Nanobody variants against a Pleionea Hpt domain

The target, an Hpt domain-containing protein from Pleionea: MKEKILELKELLGDDFGILVEAYDVDNRKVLIDVEKHLSNQDAQQVANSIHSIKGASANLGAVELTQLCQAMEQSARGGDLSGAEEQLVTIKQLFEEAVTILKSV

The starting nanobody: QVQLVESGGGLVQPGGSLRLSCAASGSGIIFLGSGWYRQAPGEQRESVASMNGEGSTRYADSVKGRFTISRDNAKNTVALQMNSLKPEDTAVYYCHALIRDRHGSLLYWGQGTQVTVSS

The site lies on target helices, with nonpolar Leu11, Leu12, Ile18 and Leu19, acidic Asp14, Asp15 and Asp26, and a stretch from His51 to Asn59. Numbering runs sequentially along each chain, without an antibody scheme. Every structure and ranking here is computed, so none reflects measured binding. Each variant mutates the reference, the best nanobody so far.

1. How does the starting design fare with L32H and S34F in CDR1 and S105A in CDR3? It ranks lower, with no reliable pose. Binder Leu32 and Ser34 only graze the target, while Ser105 hydrogen-bonds to target Asp26. Alanine lacks the necessary hydroxyl, though any of the mutations could be responsible.

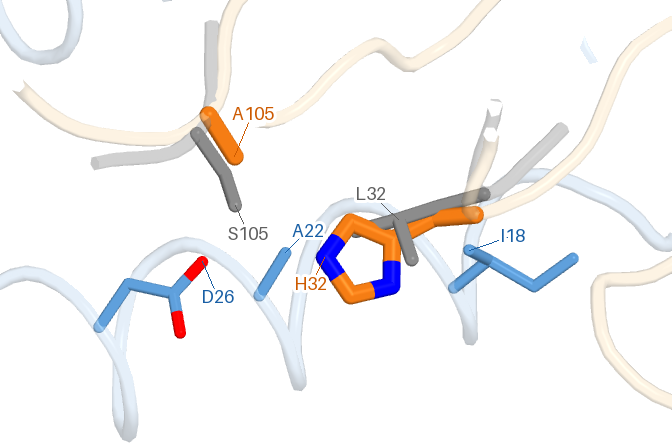
S105A and L32H near target Ile18, Ala22 and Asp26, with old side chains gray, new ones orange and target residues blue. Dashes in these pictures mark polar contacts in a single prediction; only those that persist from model to model count as bonds in the text.

2. What do L106D and L107Y do in CDR3? The variant ranks lower, and its placement is uncertain. In the reference, these leucines rest on target Gly55 and Ala56, and on target Leu12, respectively. A carboxylate or a bulky ring may fit poorly there.

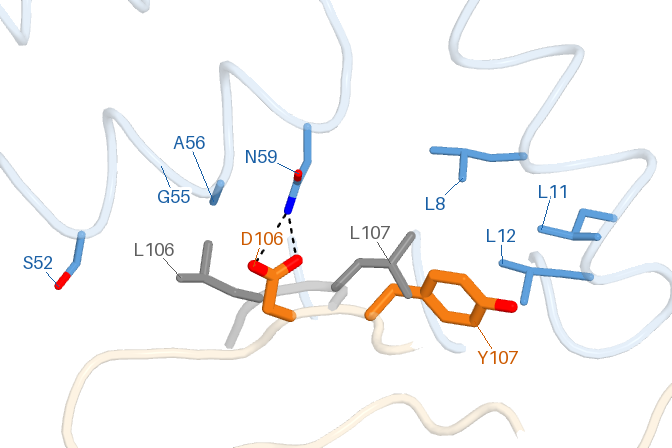
L106D and L107Y with target Leu12, Gly55, Ala56 and Asn59.

3. What follows from R100Y alone, in CDR3? The design ranks far lower and has no dependable pose. Binder Arg100 forms a salt bridge with target Asp26. Neutral tyrosine cannot, which suggests that the charge pairing matters.

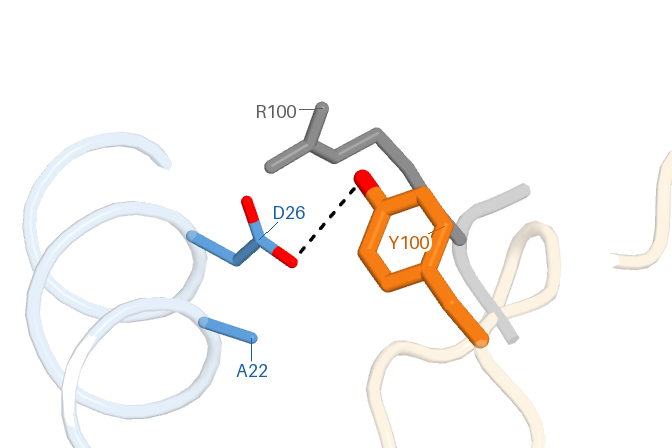
R100Y beside target Ala22 and Asp26.

4. Where do the CDR3 mutations L98E and H103N leave the design? Far lower, without a convincing complex. Binder Leu98 lies against target Ile18 and Leu19, where burying a charge is probably costly. Binder His103 bonds to target Ser52 through its backbone, which asparagine could in principle also do.

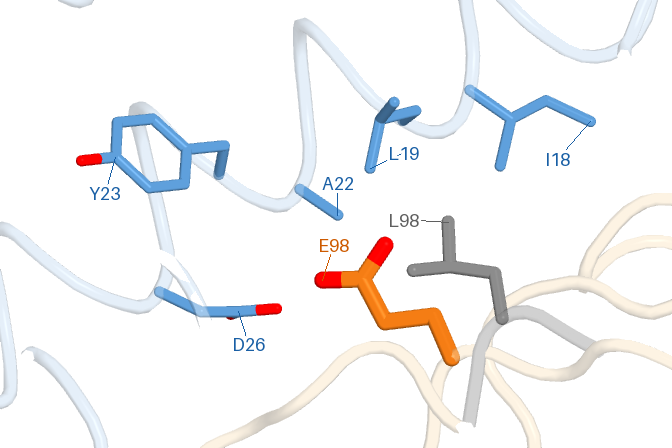
L98E among target Ile18, Leu19, Ala22 and Asp26.

5. How do S50T in CDR2 and L98W in CDR3 compare? They rank lower, and the pose is unresolved. Binder Ser50 only brushes target Asp15. Tryptophan stays hydrophobic but may be too large for leucine's place against target Ile18 and Leu19.

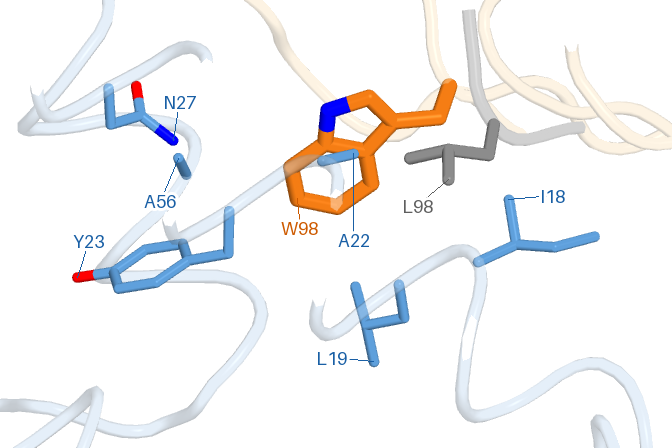
L98W near target Ile18, Leu19 and Ala22.

6. What is the effect of L106K in CDR3? It ranks higher and becomes the reference. Where leucine meets target Gly55 and Ala56, lysine meets Gly55 and Asn59. Its long chain may preserve packing while leaving the charged tip in water.

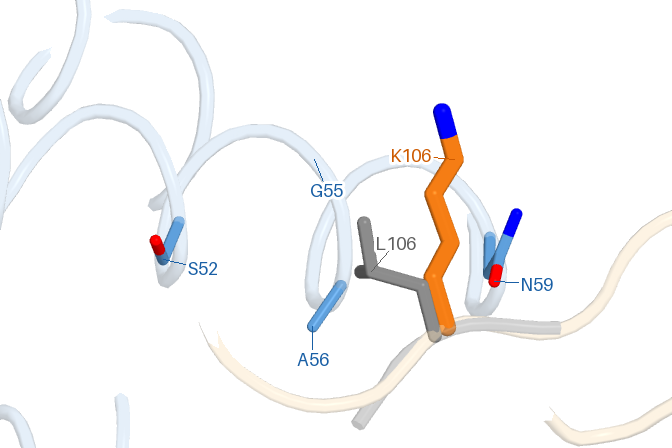
L106K with target Gly55, Ala56 and Asn59.

7. What happens with R58K in CDR2 plus L98V and R100Y in CDR3? The ranking falls far lower, with no trustworthy pose. The binder's arginines pair with target Asp14 and Asp26, and valine shortens the reach toward target Ile18 and Leu19. Judging by variant 3, R100Y alone could account for this.

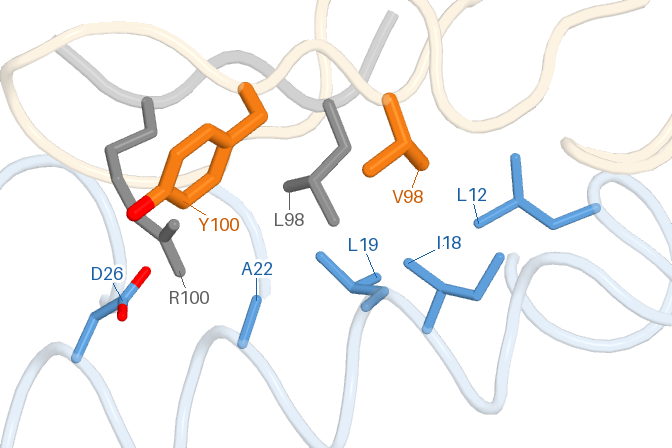
L98V and R100Y near target Ile18, Leu19 and Asp26.

8. How do L32I and G33L in CDR1 fare with E54D in CDR2? Together they rank higher and are carried forward. Binder Gly33 has no lasting contact, but leucine packs against target Asp15 and Ile18, a plausible source of the gain. Binder position 32 stays marginal and 54 stays unengaged. Binder Arg58 adds a salt bridge to target Asp15, while binder His96 leaves target Leu12.

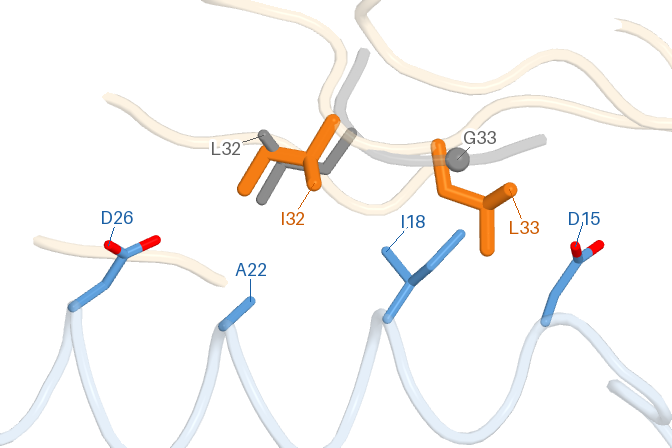
L32I and G33L beside target Asp15, Ile18, Ala22 and Asp26.

9. What comes of G104L, K106R and L107I in CDR3? This variant ranks lower. Binder Leu104 gains packing on target Ser52, Gly55 and Ala56, Arg106 reaches target Asn59, and Ile107 reaches target Leu8. However, binder Leu98 loses target Ala22, Arg100 stops packing on target Asp26, and His103 loses its bond to target Ser52. The added bulk may displace the loop.

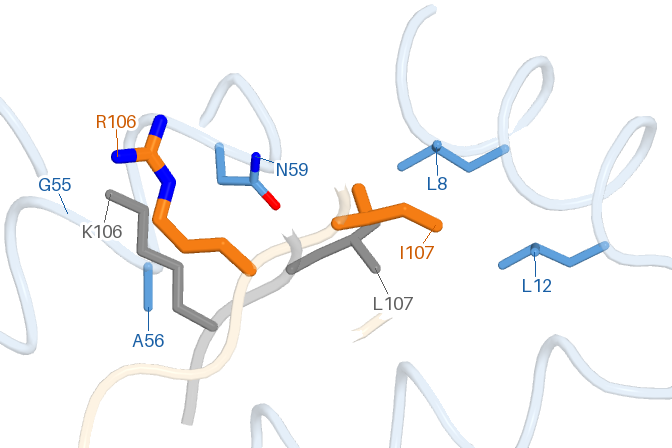
L107I and K106R with target Leu8, Gly55 and Asn59.

10. Where does R58N in CDR2 with L107T in CDR3 rank? Far lower. Binder Thr107 keeps the backbone bond to target Asn59 and adds a side-chain bond. At binder position 58, salt bridges to target Asp14 and Asp15 give way to a hydrogen bond with Asp15, so lost charge pairing is a likely cause.

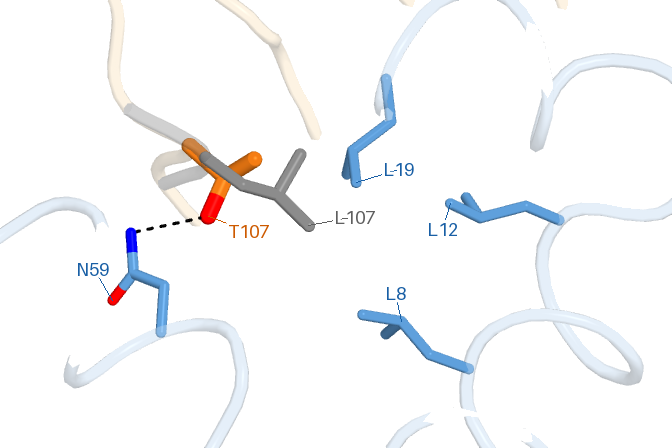
L107T near target Leu8, Leu12, Leu19 and Asn59.

11. What about L33E in CDR1 with R100Y and S105D in CDR3? The combination ranks far lower and cannot be placed reliably. It removes the salt bridge to target Asp26 and sets carboxylates where the reference meets target Asp15 and Asp26, probably inviting repulsion.

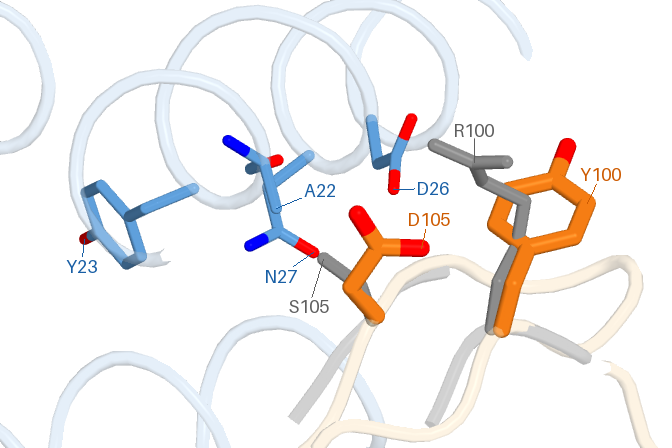
S105D and R100Y laid onto the reference pose, near target Ala22, Asp26 and Asn27.

12. How does the nanobody respond to L33S, R58K and L98P, one in each CDR? It ranks far lower, with no settled pose. Both binder leucines pack on target Ile18. Serine and proline offer less nonpolar reach, and lysine may not reproduce arginine's pairing with target Asp14 and Asp15.

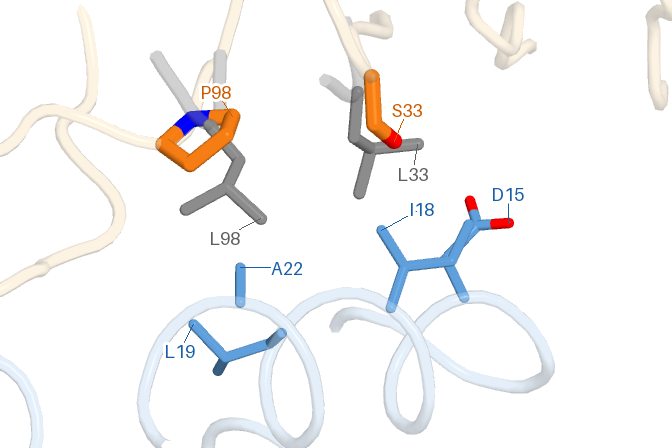
L98P and L33S laid onto the reference pose, near target Asp15, Ile18 and Leu19.

13. What does R102E do in CDR3? The ranking is about level, and the reference stays. Neither side chain holds a steady target contact, which may explain why the charge reversal is tolerated. Binder Trp109 loses its packing on target Leu11 without evident cost.

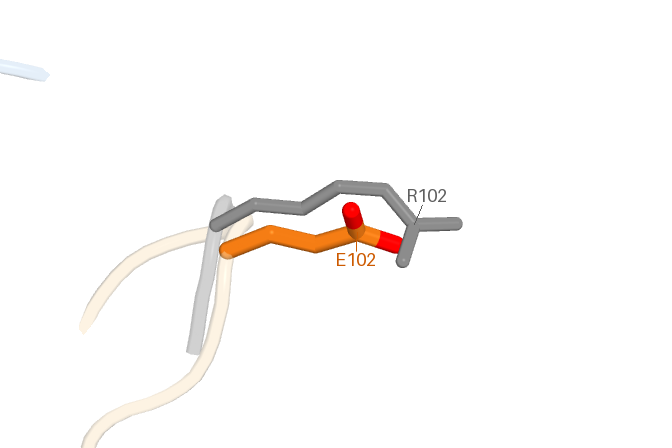
R102E, with no target residue near enough to draw.

14. How do L33D in CDR1 and S105G in CDR3 perform? They rank far lower, leaving the pose in doubt. Aspartate replaces leucine's packing with a like charge near target Asp15. Glycine removes the binder hydroxyl that engages target Ala22 and Asp26. Either could hurt.

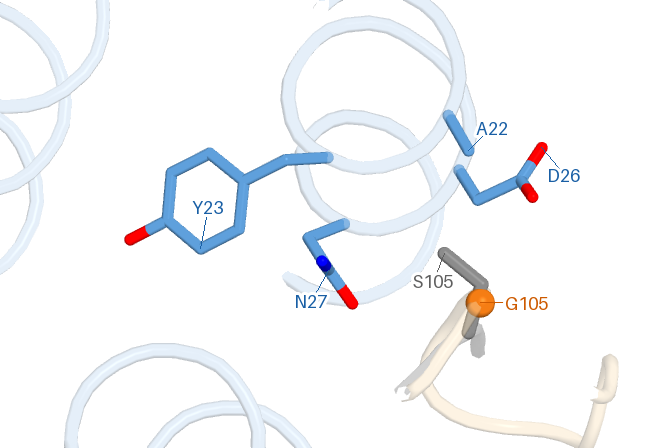
S105G laid onto the reference pose, near target Ala22, Asp26 and Asn27.

15. What results from I32L and L33F in CDR1 with K106N in CDR3? The design ranks far lower. Binder position 32 remains peripheral, Phe33 trades target Asp15 for Leu19 while keeping Ile18, and Asn106 keeps target Gly55 and bonds to the Ala56 backbone. Binder Arg58 loses its salt bridge to target Asp14, and Ser105 its bond to target Ala22. These shifts do not clearly explain so large a drop.

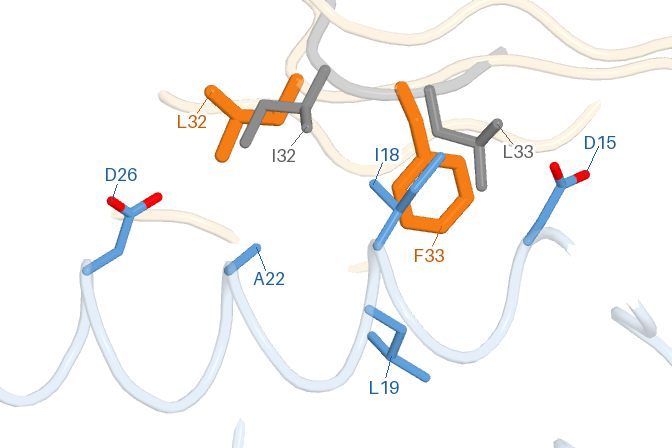
L33F and I32L with target Asp15, Ile18, Leu19 and Ala22.

16. Where do S105T and L107H in CDR3 put the design? It ranks far higher and becomes the reference. Binder Thr105 retains the hydrogen bond to target Asp26 but sheds serine's other contacts. Binder His107 keeps the backbone bond to target Asn59 and adds packing on target Leu8 and Leu19. Binder His96 regains target Leu12 and His103 engages target His51, although Leu98 and Arg100 lose some packing. The loop may be better seated, but neither mutation is tested alone.

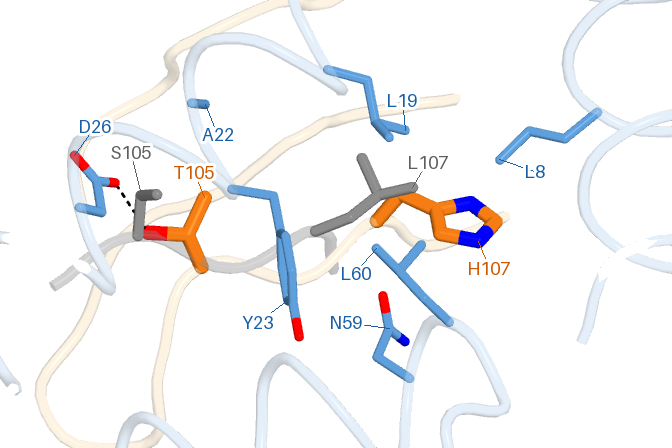
S105T and L107H among target Leu8, Leu19, Asp26 and Asn59.

17. What do L33K in CDR1 and R102K in CDR3 bring? A far lower ranking. Binder Lys33 forms a salt bridge with target Asp15 but gives up Ile18, and position 102 loses only a glancing contact. Binder Leu98 gains packing, yet Ser50 loses its bond to target Asp15, and Tyr37 and Arg58 stop packing on target Leu12 and Asp14, respectively. The new charge pair seems a poor exchange for leucine's fit.

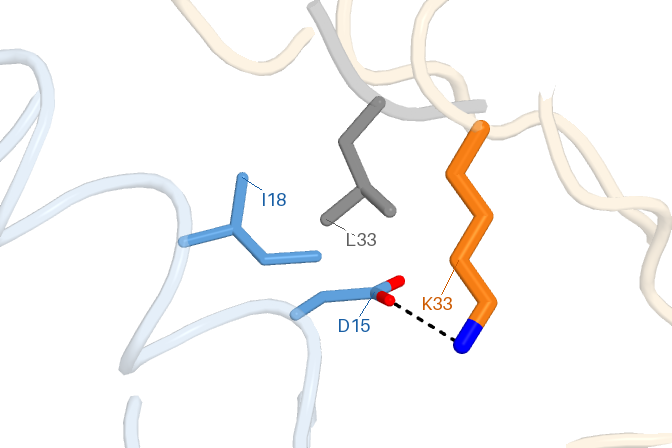
L33K beside target Asp15 and Ile18.

The best design is variant 16, which carries L32I, G33L, E54D, S105T, L106K and L107H. It ranks far higher than the start, and its interface is predicted with confidence.

Its sequence is: QVQLVESGGGLVQPGGSLRLSCAASGSGIIFILSGWYRQAPGEQRESVASMNGDGSTRYADSVKGRFTISRDNAKNTVALQMNSLKPEDTAVYYCHALIRDRHGTKHYWGQGTQVTVSS

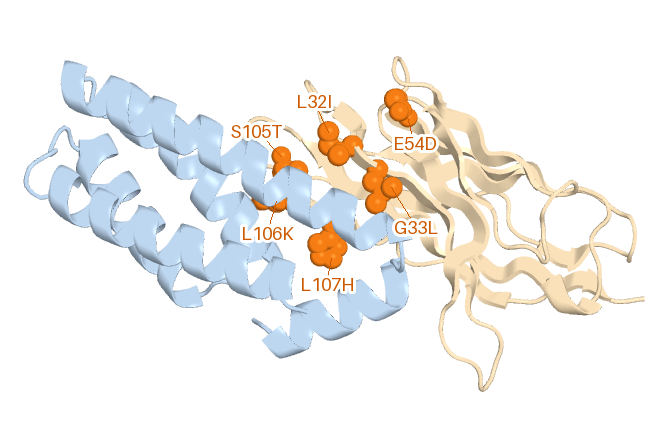
The final complex, with the target pale blue, the binder pale orange and side chains that differ from the start as orange spheres.

For this target, the predictions favor covering the nonpolar patch with moderately sized side chains: binder Leu33 on target Ile18, Leu98 on target Leu19, and His107 on target Leu8 and Leu19. Binder Tyr37, Arg45, His96 and Trp109 cover target Leu11 and Leu12.

At the target's acidic residues, they favor positive charges and hydroxyls: binder Arg58 and Ser50 for Asp15, and binder Arg100 and Thr105 for Asp26. Along the remaining stretch, binder His103 meets target His51, Lys106 lies on target Gly55 and Asn59, and the backbone of His107 bonds to that asparagine.

The predictions disfavor replacing binder Arg58 or Arg100, removing the hydroxyl at 105, or exchanging the leucines at 33 and 98 for charged, smaller or aromatic residues. Only R100Y among these is tested alone, so the rest is inference from combined mutations. An added salt bridge or hydrogen bond does not ensure a higher rank when neighboring contacts are lost.